# Refining a minibinder against a bacterial helix-turn-helix regulator

A tyrosine projecting from a short, glycine-rich helix was the landmark of this site on a bacterial helix-turn-helix transcriptional regulator. A minibinder of 65 residues was modelled against it.

Target sequence: MNPNENIVLTEAVFYTLLALHTPLHGYGIMQETKSMTGGRLVLSAGTLYGAISSMLDKGWIKALPGEEDSRRKEYVITDTGKQVARAELNRLHELVANGEKIINKTDIL

Starting binder: SSKMDNLDEGAFARVINAKFARAFEALKAELRRRGEYGVTDEEITEEAFYYFDEHLPEFLESDLQ

Every structure and binding outcome here came from computation, and none was measured.

At the start, the binder's first helix lay along target A45, G46, Y49, G50 and S53. Its second helix gathered F49, F52, D53 and L56 around that landmark tyrosine, target Y49, and also reached target Y27, R71 and R72. Each mutant was built on the running best and compared with it. All changes are to the binder.

## Mutant 1: E46F, F49I, Y50E

Binding was evaluated for E46F, F49I and Y50E, which together were predicted to hurt it severely. Binder E46 had rested on target Y27, binder F49 on target G26, Y27, M30, L48 and Y49, and binder Y50 on target H25 and R72. The mutant could not be placed reliably, so its contacts were unknown. Removing neighbouring aromatic rings may have cost too much packing, but no single change could be blamed.

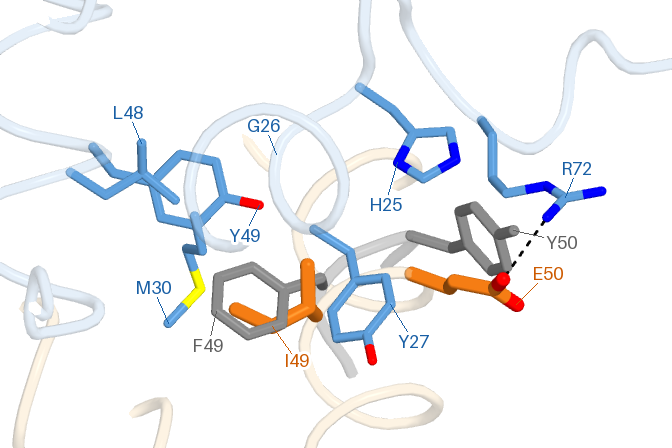
F49I and Y50E near target H25, Y27, Y49 and R72, with old side chains gray, new ones orange and target residues blue. Here and below, any dashes link polar atoms that lie close in one sampled model; the text counts only contacts that most of the models share.

## Mutant 2: V15A, Y51L, F52M

What V15A, Y51L and F52M did to predicted binding was strengthen it. Binder positions 15 and 51 made no lasting target contact before or after, while M52 packed on target Y49 as F52 had.

The binder shifted, however. Its F20 gained target Y49 and G50, and its N17 packed on target G46, while binder F12, A13 and I16 lost contacts along that same stretch. Flexible methionine and the smaller side chains may have let the helices settle differently. All three changes were carried forward.

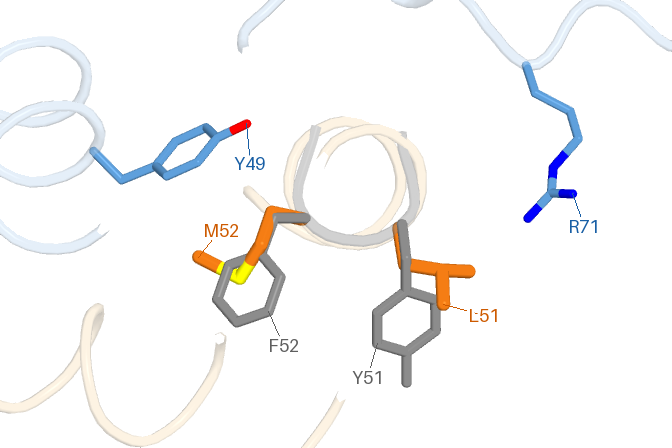
F52M and Y51L with target Y49 and R71.

## Mutant 3: K3E, F49I, L56I

In comparison to the running best, the binder carrying K3E, F49I and L56I showed a large loss of predicted affinity. Binder position 3 stayed off the interface. Binder I49 touched target G26, Y27 and M30, but lost the phenylalanine's packing on target L48 and Y49 and its backbone hydrogen bond to that tyrosine. Binder I56 traded target Y49 and Y75 for I52.

Isoleucine branches close to the backbone and cannot reproduce the shape of phenylalanine or leucine. Both replacements let go of target Y49, a plausible cause of the loss.

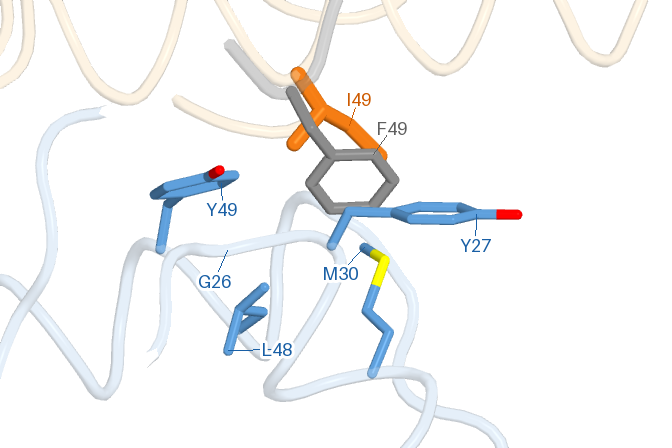
F49I with target G26, Y27, M30, L48 and Y49.

## Mutant 4: E42L, E47Q, L51W

Per the model, E42L, E47Q and L51W probably impaired recognition of the target. Leucine could not keep the hydrogen bond from binder E42 to target Y27 and only grazed it. Neutral glutamine gave up the salt bridge from binder E47 to target R71, and binder W51 found no partner. The lost polar contacts were the likeliest explanation.

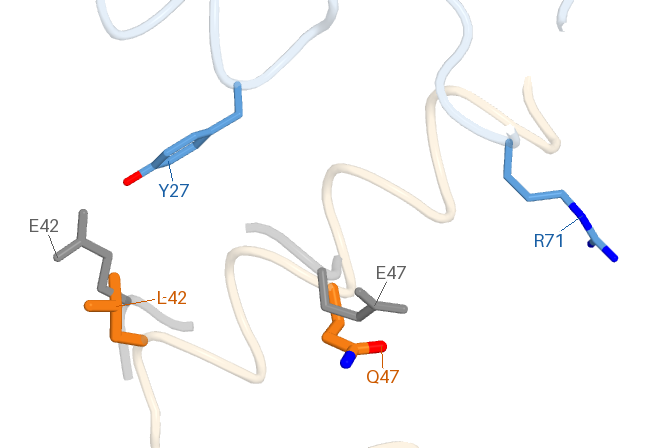
E42L and E47Q with target Y27 and R71.

## Mutant 5: N17D, M52F

Binding was evaluated for N17D and M52F, and the pair was predicted to hurt it greatly. Binder D17 still packed on target G46 and added T47. The restored binder F52 kept contact with target Y49, which binder F24 now also touched.

Extra contacts thus did not guarantee a better prediction. Pressing a charge against the target without a hydrogen bond may have been costly, though the return of the rigid ring could also have mattered.

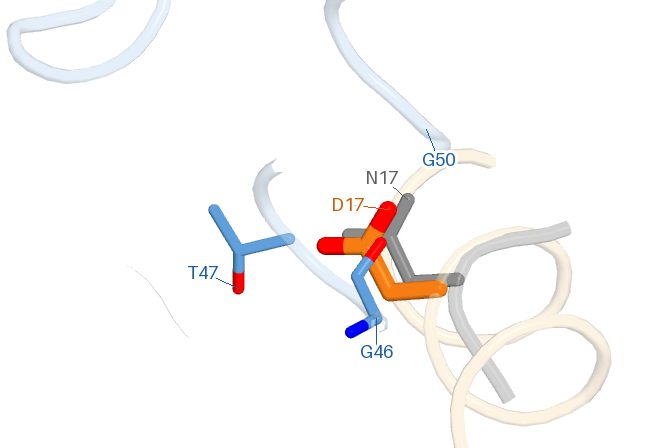
N17D with target G46, T47 and G50.

## Mutant 6: K3H, F24R

What K3H and F24R did to modelled binding was weaken it. Binder position 3 again had no partner. Binder F24 had covered target A45, a small nonpolar surface poorly suited to a charged group, and R24 did not hold it. Binder N17 and F20 also lost contacts as A13 and I16 regained some, suggesting that the ring had helped seat the first helix.

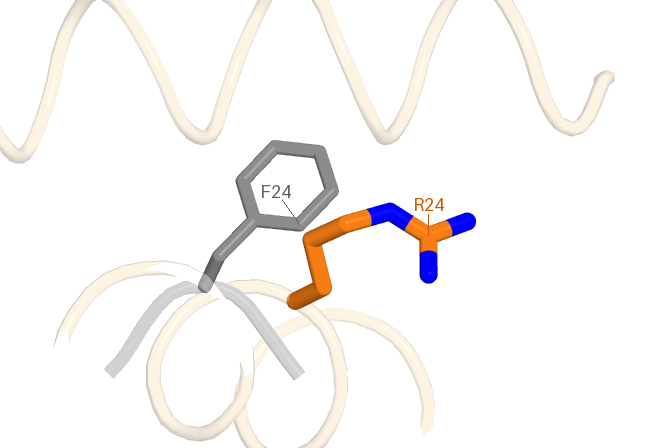
F24R, with the old binder overlaid on the new pose and no target residue near enough to draw.

## Mutant 7: N17L, F24I, L60I

Relative to the running best, the binder carrying N17L, F24I and L60I showed a steep drop in predicted affinity. Binder L17 only brushed target G46, and binder I24 lost target A45, while binder I60 kept the leucine's contact with target S53. Binder F20 came away from target Y49, G50 and S53, and new contacts from binder M4 and F12 evidently did not compensate. As in mutant 6, replacing F24 coincided with dislodging F20.

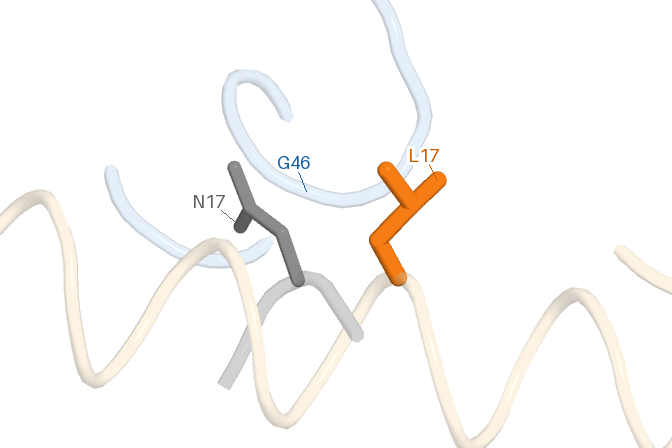
N17L with target G46, the old binder overlaid on the new pose.

## Mutant 8: A21E, L51F

Per the model, A21E and L51F probably left recognition of the target intact. Binder A21 had scarcely reached target G46, whereas the longer glutamate packed on it and hydrogen-bonded to its backbone. Binder position 51 remained uninvolved. The new bond may only have repaid the cost of taking a carboxylate out of water. Neither change was kept.

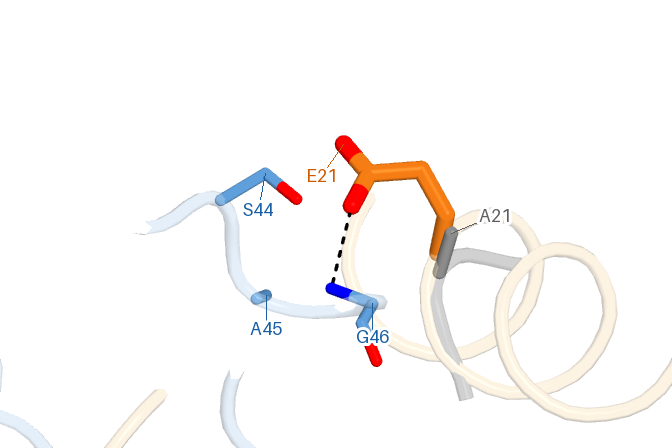
A21E with target S44, A45 and G46.

## Mutant 9: N17D, E46M, M52F

Binding was evaluated for N17D, E46M and M52F, a combination predicted to hurt it badly. All kept their partners: binder D17 on target G46, binder M46 on target Y27 and binder F52 on target Y49. The contacts did not explain the loss, although it echoed mutant 5, which shared N17D and M52F.

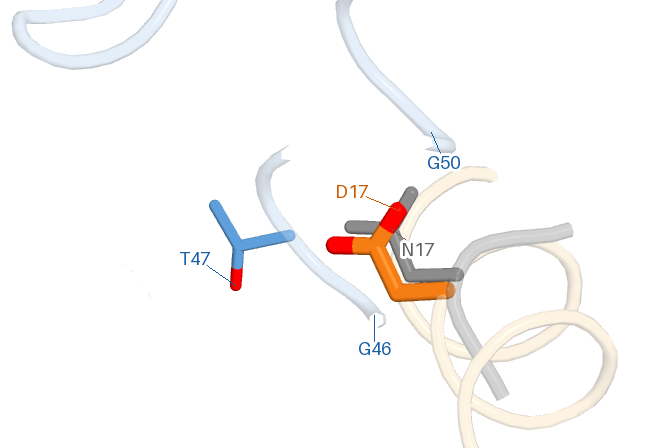
N17D with target G46, T47 and G50.

## Mutant 10: E42S, E47Y, L56Y

What E42S, E47Y and L56Y did to predicted binding was weaken it sharply. Short binder S42 no longer reached target Y27, and binder Y47 could not replace the salt bridge to target R71. Binder Y56 left target Y49 and Y75, making a backbone hydrogen bond to target K73 instead.

The whole binder moved, and its N17 and F20 lost contacts. Tyrosine may have been too bulky for the leucine's place, but the lost polar links offered another explanation.

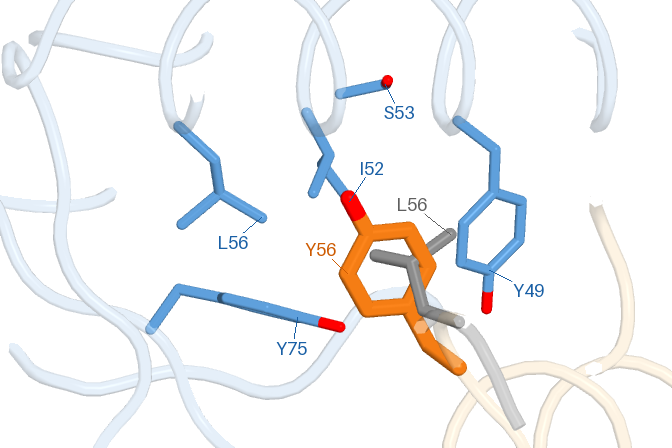
L56Y with target Y49, I52, S53, L56 and Y75.

## Mutant 11: E43D, D63F

Compared with the running best, the binder carrying E43D and D63F showed a large gain in predicted affinity. Neither position held a steady contact with the target before or after, so the contacts offered no explanation. One change shortened an acidic side chain on the second helix and the other removed a charge near the binder's end, perhaps affecting its own fold. Both were carried forward.

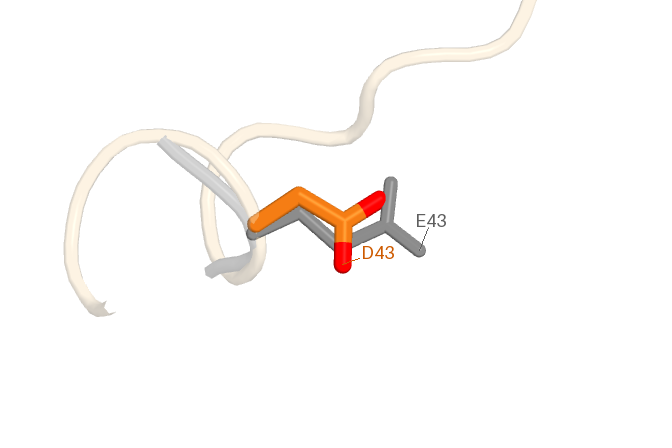
E43D, with no target residue near enough to draw.

## Mutant 12: N17D, A23D

Per the model, N17D and A23D probably impaired recognition severely. Binder D17 packed on target G46 as asparagine had, and binder position 23 stayed clear of the target. This loss came without M52F, adding suspicion to a D17 lacking a hydrogen bond, though aspartate at 23 could also have destabilized the helix.

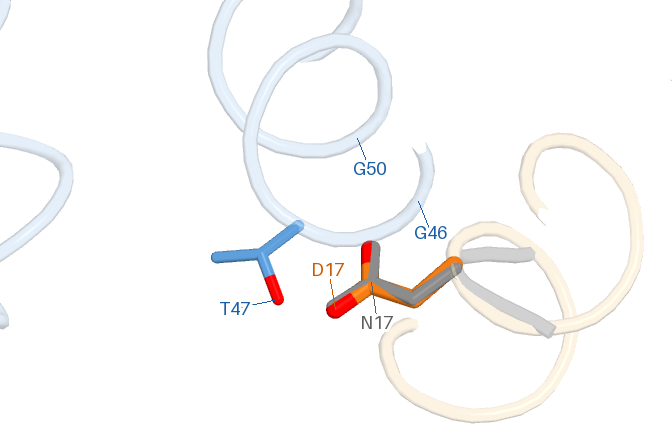
N17D with target G46, T47 and G50.

## Mutant 13: I16M, N17D, M52F

Binding was evaluated for I16M, N17D and M52F, which were predicted to hurt it substantially. Binder position 16 had no steady partner with either side chain. Binder D17 stayed on target G46 and binder F52 on target Y49. Unchanged contacts again revealed little, but the result matched the earlier mutants pairing N17D with M52F.

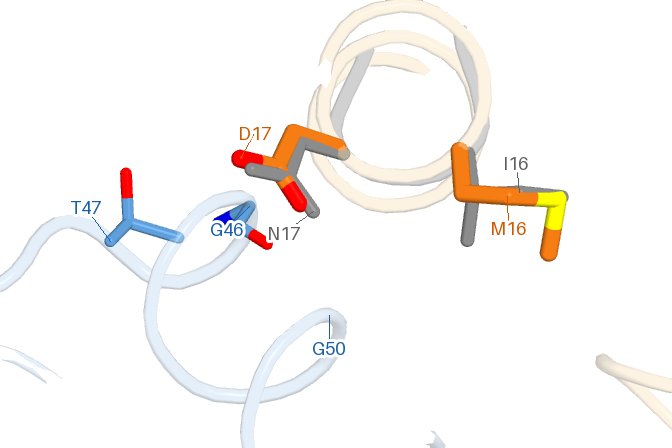
N17D and I16M with target G46, T47 and G50.

## Mutant 14: N17D, E46R

What N17D and E46R did to predicted binding was leave it about as it was. Binder R46 packed on target Y27 despite the reversed charge. This time binder D17 hydrogen-bonded to the backbone of target G46. Binder F20 lost its contacts, while binder S2 and M4 reached target D57.

Aspartate was therefore tolerable at 17 in some settings, perhaps when its carboxylate found a partner. The new contacts or R46 might also have offset a penalty. The running best stayed in place.

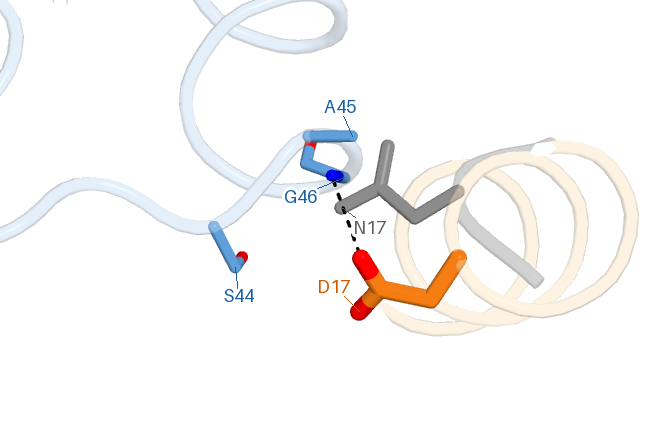
N17D with target S44, A45 and G46, the old binder overlaid on the new pose.

## Mutant 15: A21G, F49Y, D53E

Against the running best, the binder carrying A21G, F49Y and D53E showed a major loss of predicted affinity, and no dependable pose emerged. Binder D53 had hydrogen-bonded to the backbone of target G26 and to target Y49 and Y75, an arrangement a longer glutamate might overshoot. F49Y added a hydroxyl to a closely packed ring, and A21G put a helix-weakening glycine near target G46. Any of these could have contributed.

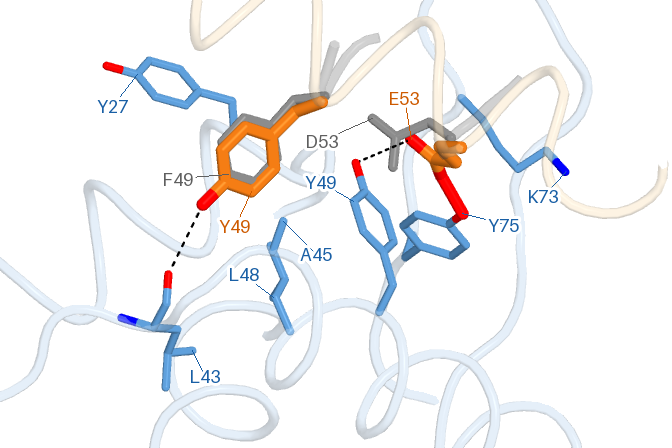
F49Y and D53E with target Y27, L48, Y49 and Y75.

## Mutant 16: A21H, D53L

Per the model, A21H and D53L probably impaired recognition drastically. Again the binder could not be placed with confidence. Histidine added bulk where binder A21 had just skimmed target G46. Leucine resembles aspartate in shape but could not make the hydrogen bonds of binder D53 to target G26, Y49 and Y75. That seemed the likelier cause, although position 21 changed in both mutants that replaced D53.

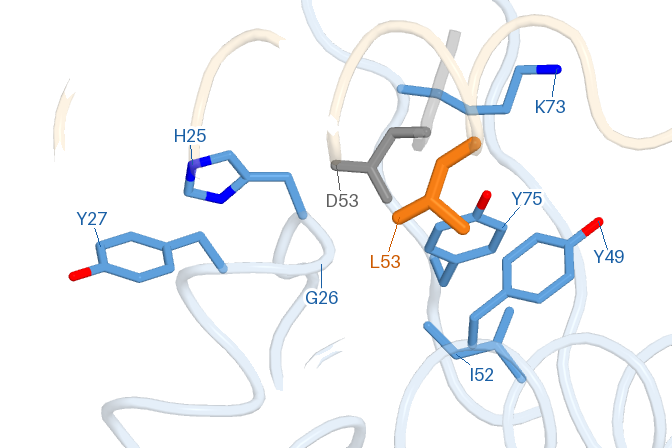
D53L with target G26, Y49 and Y75.

## The best design and what the target favors

Mutant 11 was the best overall, carrying V15A, E43D, Y51L, F52M and D63F. Its interface was modelled with confidence, and its predicted binding far exceeded that of the start.

Final binder: SSKMDNLDEGAFARAINAKFARAFEALKAELRRRGEYGVTDEDITEEAFYLMDEHLPEFLESFLQ

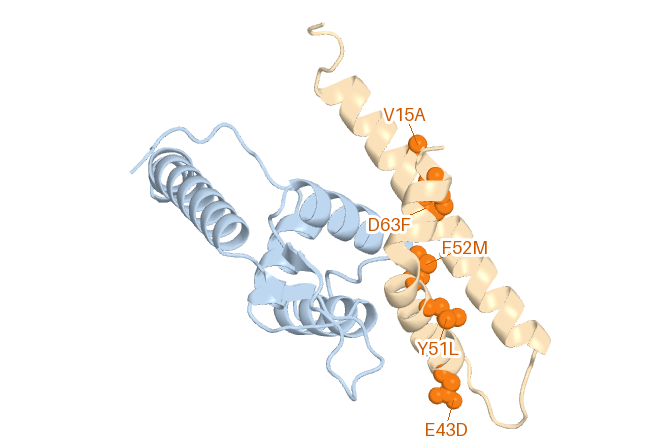
The final complex, with the target pale blue, the binder pale orange and side chains that differ from the start as orange spheres.

The predictions favored enclosing target Y49. On the binder's second helix, that meant phenylalanine at 49 to span target G26, Y27, L48 and Y49, and aspartate at 53 to hydrogen-bond with target G26, Y49 and Y75. Methionine at 52 and leucine at 56 completed the nonpolar packing. At the rim, binder E42 hydrogen-bonded to target Y27, binder E46 rested on the same ring, and binder Y50 lay on target R72.

On the first helix, they favored neutral, polar N17 against target G46, with the rings of F20 over target Y49, G50 and S53 and of F24 over target A45.

They disfavored combinations that replaced binder F24, F49, D53 or L56, removed the glutamates at 42 and 47, or left aspartate at 17 without a hydrogen bond. Because changes always came in groups, these preferences remained inferences. Positions away from the interface also deserved attention, since the largest predicted gain came from changes with no steady target contact.